Engineer: The target is a tetratricopeptide repeat protein from Pseudomonas.

Target sequence: MQHWKRTIEQANRCFNLGEWVEARELYLQALALAQVLFERWADVDEAVAACVISHHNLADLHLSLDQPEESAEYLCAIHQHLLRTMQDQRLPPALREAALRHSSSEHTRSSLQRHSAATSGLFYGAH

Starting minibinder: MSDEEFEKIIEILVEFIKYLLKKNPKHWSAKELKEDFVEFLDDKLEKNPDLEEIINFLKKAFL

This is the structural model for those sequences.
């Protein structure tokens, strides 16, 4: 978790400075790490949140670069990942329930994103 | 997972992303990322057989 958070923070700094190539590289590293650690994270809500935030940061980056089709691919990928997680009977119930909670919150957050305040940096990726 | 294993995993992931962006600087596909990672890991295993456990873990985690 700490390494993932540091990578996201560095990526956000690059993004805010307009260093898009470096920001994308770091966001991709964060996404890959979240995917690899998904089943090994001690906190299931953190595991799911790291994946959600990582995909959203790349979606936001691509949208900022006027690449809406690429942005939509990342949003579709995380949606499908959450659906697969909820449906996979081999996964721990706690992780499946966390995916369900974030799927519902993702829909709500997407609808309210313009008016939401950031908390603890979990959702704020790109500016 | 040991600190050594975690550090090797981080190193492999960083190496992969740099490789990917050098190969396709405009990479944008989440699906393409998974396919490219498996290809990258297969090549890395061939050149580094002692990493088999870590590489098999990474392939499982991405599928």
């Amino acid at each position: 978790m700490q390494h993932w958070k540091r990578t996201i923070e560095q990526a956000n700094r690059c993004f805010n400075l307009g260093e898009w190539v470096e920001a994308r590289e770091l966001y991709l590293q964060a996404l890959a790490l979240a995917q690899v650690l998904f089943e090994r994270w001690a906190d299931v809500d953190e595991a799911v949140a790291a994946c959600v935030i990582s995909h959203h940061n790349l979606a936001d980056l691509h949208l900022s670069l006027d690449q809406p089709e690429e942005s939509a691919e990342y949003l579709c990928a995380i949606h499908q990942h959450l659906l697969r997680t909820m449906q996979d009977q081999r996964l721990p119930p706690a992780l499946r329930e966390a995916a369900l909670r974030h799927s519902s919150s993702e829909h709500t957050r997407s609808s309210l994103q313009r008016h939401s305040a950031a908390t603890s940096g979990l959702f704020y990726g790109a500016h | 997972m040991s600190d050594e294993e975690f550090e090797k995993i981080i190193e492999i992931l960083v190496e992969f992303i740099k490789y990917l962006l050098k190969k396709n600087p405009k990479h944008w596909s989440a699906k393409e990322l998974k396919e490219d990672f498996v290809e990258f890991l297969d090549d890395k295993l061939e050149k580094n057989p002692d990493l088999e456990e870590i590489i098999n873990f990474l392939k499982k985690a991405f599928l």

Analyst: Every structure and outcome here is a model's prediction, not an experimental measurement.

Engineer: Does Leu13Met make the binder hold the target more tightly or more loosely?

Analyst: Far more loosely, by prediction. Leu13, in the binder's first helix, rests against target Ala32, Leu33 and Val36. With methionine, the binder has no reliable placement. A branched side chain may fit this hydrophobic patch better than a flexible one. The starting design remains the baseline.

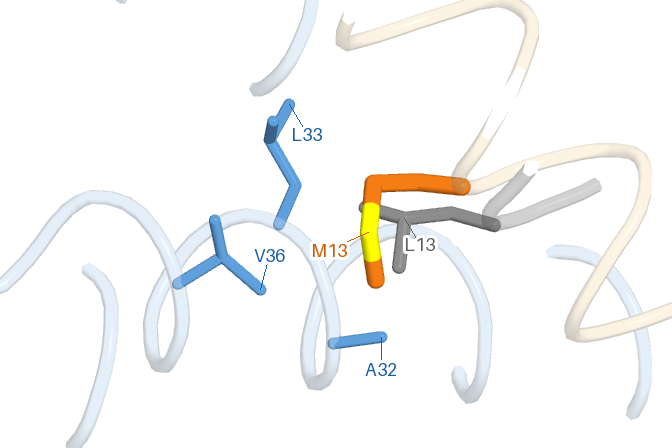
Leu13Met, with the old side chain gray, the new one orange, and target Ala32, Leu33 and Val36 blue. Only one of the repeated predictions is pictured each time, with dashes for its possible hydrogen bonds; the text follows the consensus of the predictions, so the two can differ.

Engineer: Up, down or flat: how does Ala30Leu affect binding?

Analyst: Down, as modelled. Ala30, in the binder's second helix, touches target Tyr74. Leucine keeps that and adds packing and a backbone hydrogen bond with target Glu73. But first-helix contacts rearrange, and binder Ile10 and Leu13 both leave target Leu33. The extra bulk may disturb how the binder sits, so alanine stays.

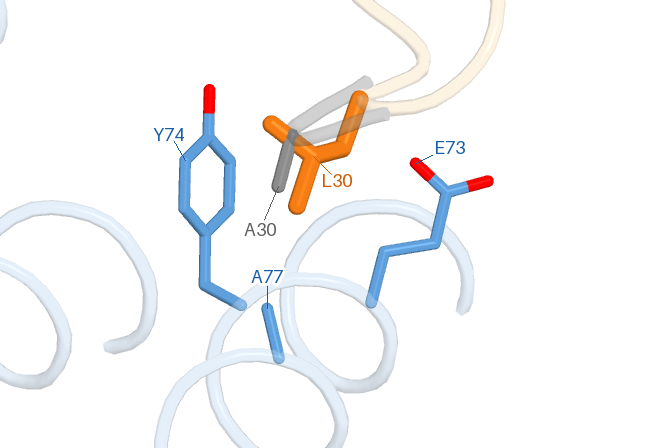
Ala30Leu beside target Glu73, Tyr74 and Ala77.

Engineer: Would Val14Thr + Ser29Asn + Phe57Trp make a stronger or weaker binder?

Analyst: Neither; predicted binding is comparable. Threonine sits more firmly against target Gln29, asparagine loses serine's hydrogen bond to target Glu73, and tryptophan covers target Val36 and Arg40 as phenylalanine does. The effects may be small or may cancel. None is carried forward.

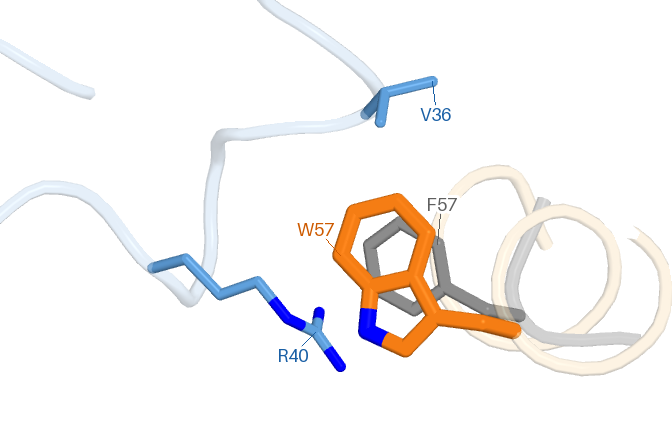
Phe57Trp with target Val36 and Arg40.

Engineer: True or false: Val14Ile + Ile17Val + Leu20Phe binds less tightly than the baseline.

Analyst: False; it is predicted to bind more tightly. Along the binder's first helix, Ile14 turns a glancing touch on target Gln29 into packing, Val17 still meets target Glu25, Leu28 and Gln29, and Phe20 reaches target Leu28 where leucine has no stable partner. Binder Trp28 also gains target His62 and Leu65. Fuller packing plausibly helps, though no single change can take the credit. This becomes the baseline.

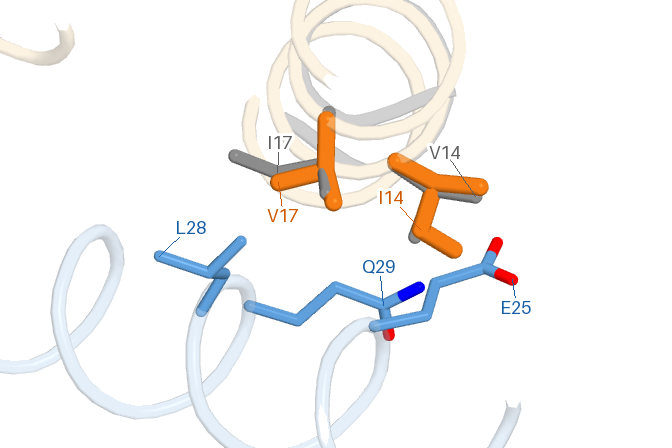
Val14Ile + Ile17Val with target Glu25, Leu28 and Gln29.

Engineer: If Ile14Thr + Leu33Ile + Ala61Arg were the only difference, would binding stay the same?

Analyst: No, it is expected to fall sharply. In the baseline, these binder positions touch target Gln29, Leu28 and Val36 respectively; the new design finds no dependable pose. A long, charged arginine may suit target Val36 poorly, but the cause isn't isolated.

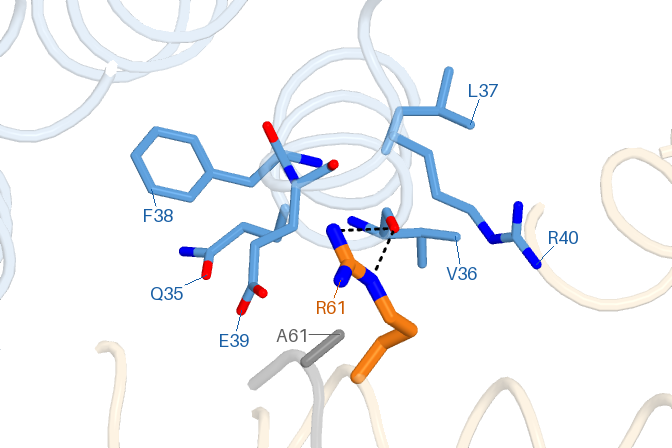
Ala61Arg with the target stretch from Gln35 to Arg40.

Engineer: What about Leu21Val? Worth it?

Analyst: Probably not; binding is predicted to fall. Leu21, in the binder's first helix, spans target Arg24, Glu25 and Leu28, whereas valine reaches only Glu25. Binder Trp28 also rearranges its contacts. Leucine's length seems useful here, since even charged side chains offer hydrocarbon stems to pack against.

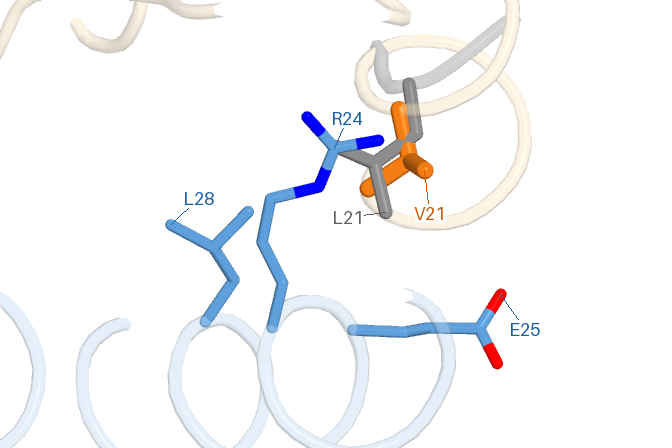
Leu21Val beside target Arg24, Glu25 and Leu28.

Engineer: Does Ile14Leu + Lys18Arg + Pro25Ala bind more tightly or more loosely?

Analyst: More loosely, in the prediction. Leucine keeps the contact with target Gln29, arginine turns packing on target Glu25 into a salt bridge, and alanine preserves the loop's backbone hydrogen bond to target Arg24. Other hydrogen bonds appear, while binder Met1 and Phe6 lose target Leu37 and His3 respectively. These contacts don't clearly explain the decline.

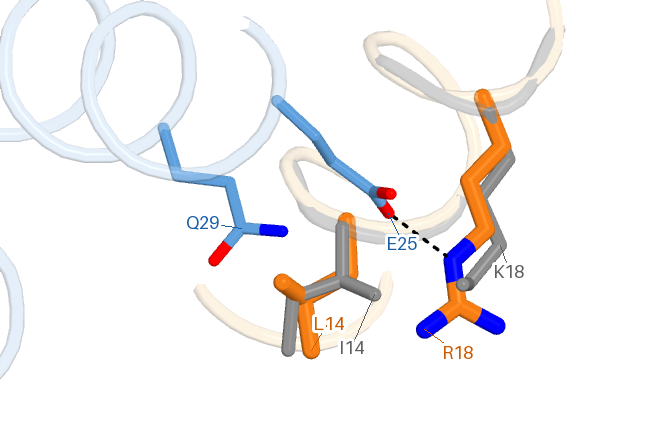
Ile14Leu + Lys18Arg with target Glu25 and Gln29.

Engineer: Up, down or flat for Ile14Met + Leu58Phe + Phe62Tyr?

Analyst: Far down, as computed. In the baseline, binder Ile14 meets target Gln29, while Leu58 and Phe62 in the binder's third helix share target Val36, with Phe62 also on target Ala32 and Gln35. The new design cannot be placed with confidence. Added bulk or a buried hydroxyl might be responsible.

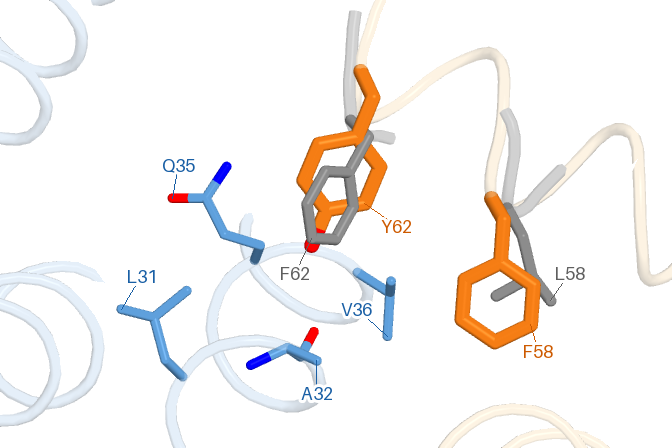
Leu58Phe + Phe62Tyr laid onto the earlier design's pose, with target Leu31, Ala32, Gln35 and Val36.

Engineer: Would Leu63Gln be stronger or weaker?

Analyst: Stronger, the model predicts. The binder's last residue goes from having no lasting target contact to brushing target Gln35 and Arg84. A polar side chain may suit that exposed end, though such faint contacts hardly explain the gain. Gln63 joins the baseline.

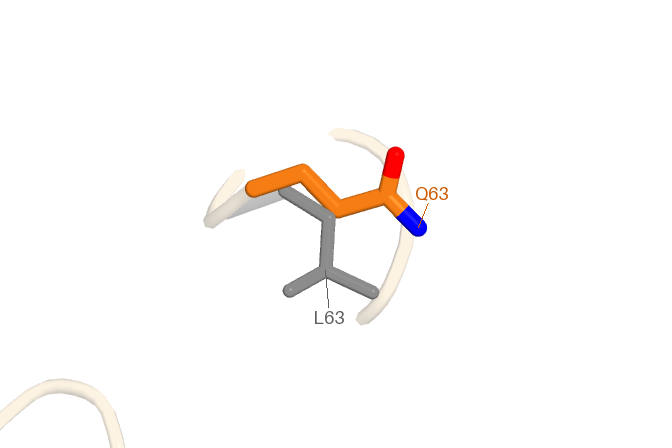
Leu63Gln, with no target residue near enough to draw.

Engineer: True or false: Leu13Val + Ala30Lys + Gln63Asp binds less tightly.

Analyst: True, according to the prediction. Valine keeps target Leu33 but loses Ala32 and Val36, and aspartate gives up glutamine's faint contacts. Lysine adds hydrogen bonds to target Gln35, His55 and Glu73 and reaches target Ala77. Those additions may fail to offset the thinner first-helix packing. The baseline stands.

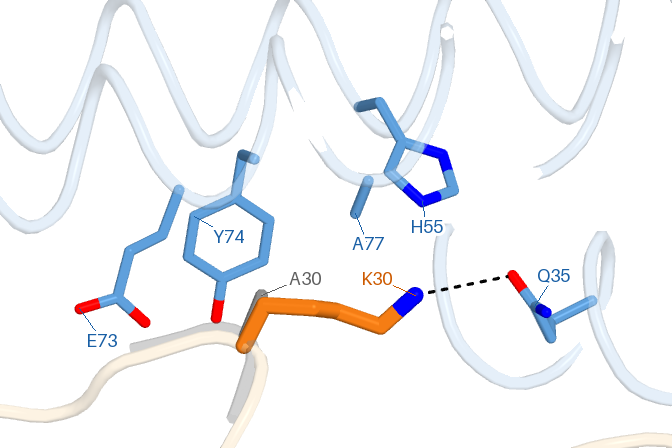
Ala30Lys with target Gln35, His55, Glu73, Tyr74 and Ala77.

Engineer: Would binding stay the same with Ile9Asn + Leu21Val + Lys31Leu + Phe57Ser?

Analyst: No, a large decrease is predicted. The binder adopts a different pose. Serine loses phenylalanine's contact with target Arg40, valine trades target Arg24 and Glu25 for Gln29, and binder positions 9 and 31 stop grazing target Val36 and Glu73. Leu21Val is unfavorable alone, so it may contribute.

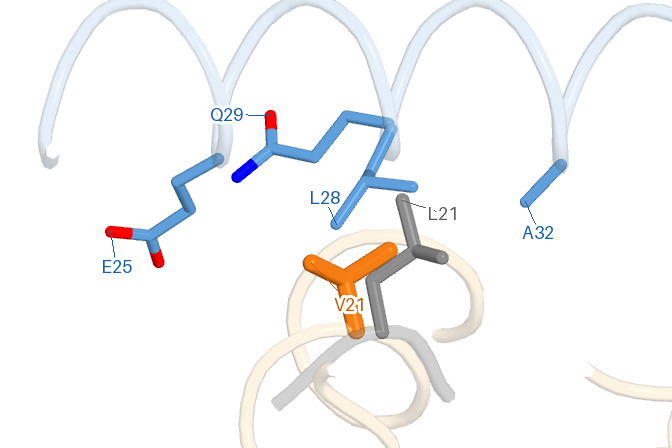
Leu21Val, with the old binder laid onto the new pose beside target Glu25, Leu28, Gln29 and Ala32.

Engineer: Is Phe6Glu + Ile9Val + Leu13Ile + Asp43Lys worth making?

Analyst: Probably, yes; a gain in binding is predicted. Isoleucine keeps target Ala32 and Leu33 and exchanges Val36 for Gln29, while binder Phe37 picks up target Val36. Glutamate gives up phenylalanine's contacts with target His3 and Leu37, binder position 9 still skims target Val36, and position 43 stays off the interface. Redistributed packing may explain the gain, but the changes aren't separated. All four enter the baseline.

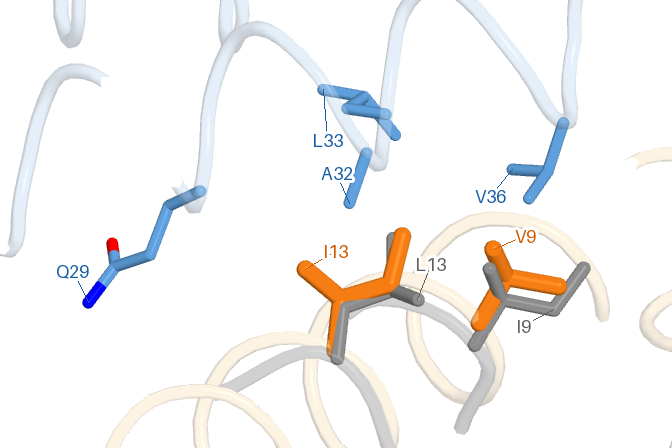
Ile9Val + Leu13Ile with target Gln29, Ala32, Leu33 and Val36.

Engineer: Tighter or looser with His27Pro?

Analyst: Much looser, as modelled. Binder His27 has no stable target partner, and proline gains target Gln67 and Glu70. However, binder Trp28 loses target Leu65, and binder Ala30 loses target Glu73. Proline restricts the backbone and may distort the loop that positions those neighbors. Histidine stays.

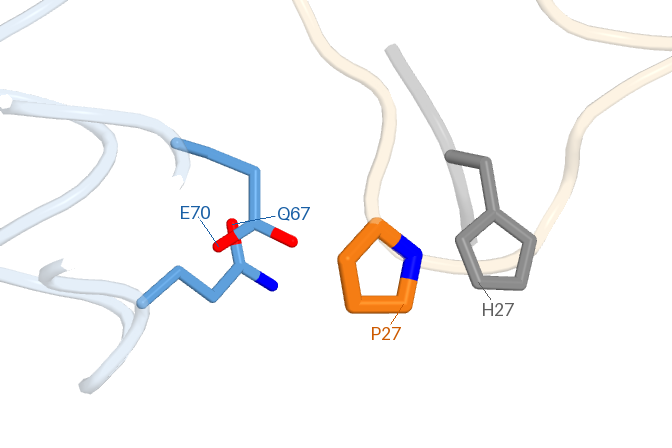
His27Pro beside target Gln67 and Glu70.

Engineer: Up, down or flat for Val9Ala + Ile14Asp + Val17Ala + Ala30Met?

Analyst: Steeply down, by prediction. Binder Ala9 no longer reaches target Val36, and binder Ala17 loses target Leu28 and only grazes Glu25 and Gln29. Aspartate replaces packing on target Gln29 with a hydrogen bond. Methionine swaps packing on target Glu73 for a backbone hydrogen bond and reaches target Ala77. Stripping hydrophobic surface from the first helix is a plausible cause.

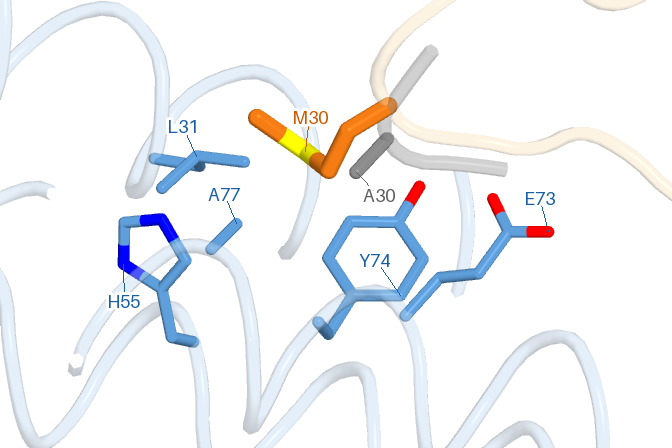
Ala30Met with target Leu31, His55, Glu73, Tyr74 and Ala77.

Engineer: Stronger or weaker with Val17Phe + Ala30Tyr + Leu33His + Phe62Gln?

Analyst: Far weaker, in the model. The pose shifts: phenylalanine trades target Glu25 for Ala32, and tyrosine leaves target Glu73 and Tyr74 for Gln35 and Val36. Histidine loses target Leu28, and glutamine retains only a light touch on target Val36. Large rings may displace the binder while polar replacements weaken its packing.

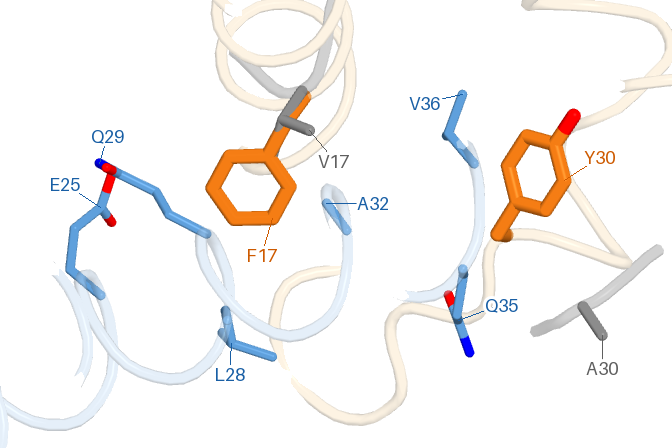
Val17Phe + Ala30Tyr, with the old binder laid onto the new pose near target Glu25, Leu28, Gln29, Ala32, Gln35 and Val36.

Engineer: True or false: Leu21Val + His27Pro + Ala30Leu binds less tightly.

Analyst: True, and the predicted loss is large. Valine again loses target Arg24 and Leu28, proline touches target Gln67, and leucine adds a backbone hydrogen bond to target Glu73. Binder Trp28 again loses target Leu65. Each change is unfavorable alone, and combining them brings no rescue.

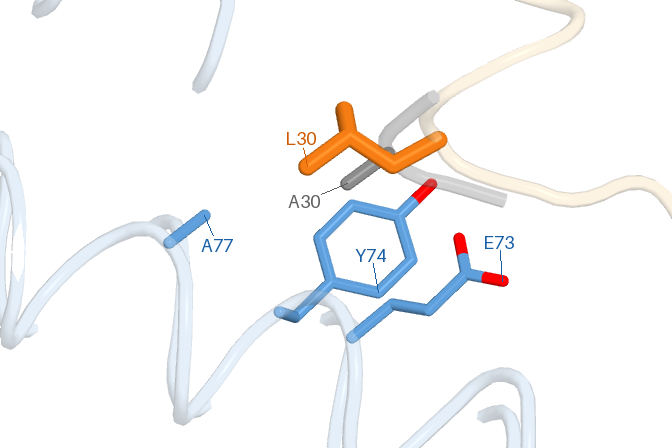
Ala30Leu with target Glu73, Tyr74 and Ala77.

Engineer: Which design is best overall?

Analyst: The one carrying Phe6Glu + Ile9Val + Leu13Ile + Val14Ile + Ile17Val + Leu20Phe + Asp43Lys + Leu63Gln. It is predicted to bind far better than the start, with a confidently modelled interface.

Final sequence: MSDEEEEKVIEIIIEFVKYFLKKNPKHWSAKELKEDFVEFLDKKLEKNPDLEEIINFLKKAFQ

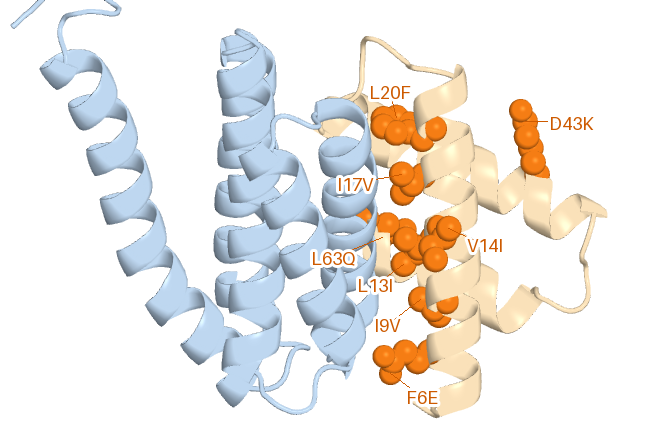
The final complex, with the target pale blue, the binder pale orange and side chains that differ from the start as orange spheres.

Engineer: What does this target want from a binder?

Analyst: The predictions favor well-fitted hydrophobic packing along the target helix from Arg24 to Arg40. The binder's first helix supplies branched side chains at Ile13, Ile14 and Val17, a ring at Phe20, and leucine's reach at position 21. Binder Leu33 meets target Leu28, binder Phe37, Leu58, Ala61 and Phe62 gather around target Val36, and binder Phe57 lies against target Arg40.

In the binder's loop, Pro25 makes a backbone hydrogen bond to target Arg24, the large Trp28 contacts target Arg24, Leu58, Leu61, His62 and Leu65, and the small, polar Ser29 hydrogen-bonds to target Glu73. Just beyond, alanine is favored at binder position 30, against target Glu73 and Tyr74.

The clearest things to avoid in the binder are Met13, Val21, Pro27 and Leu30, each of which lowers predicted binding alone. Combined changes suggest, less directly, avoiding other bulky residues at position 30 and larger or more polar ones in the third helix facing target Val36. Extra hydrogen bonds or a salt bridge do not reliably improve predicted binding when existing packing is lost.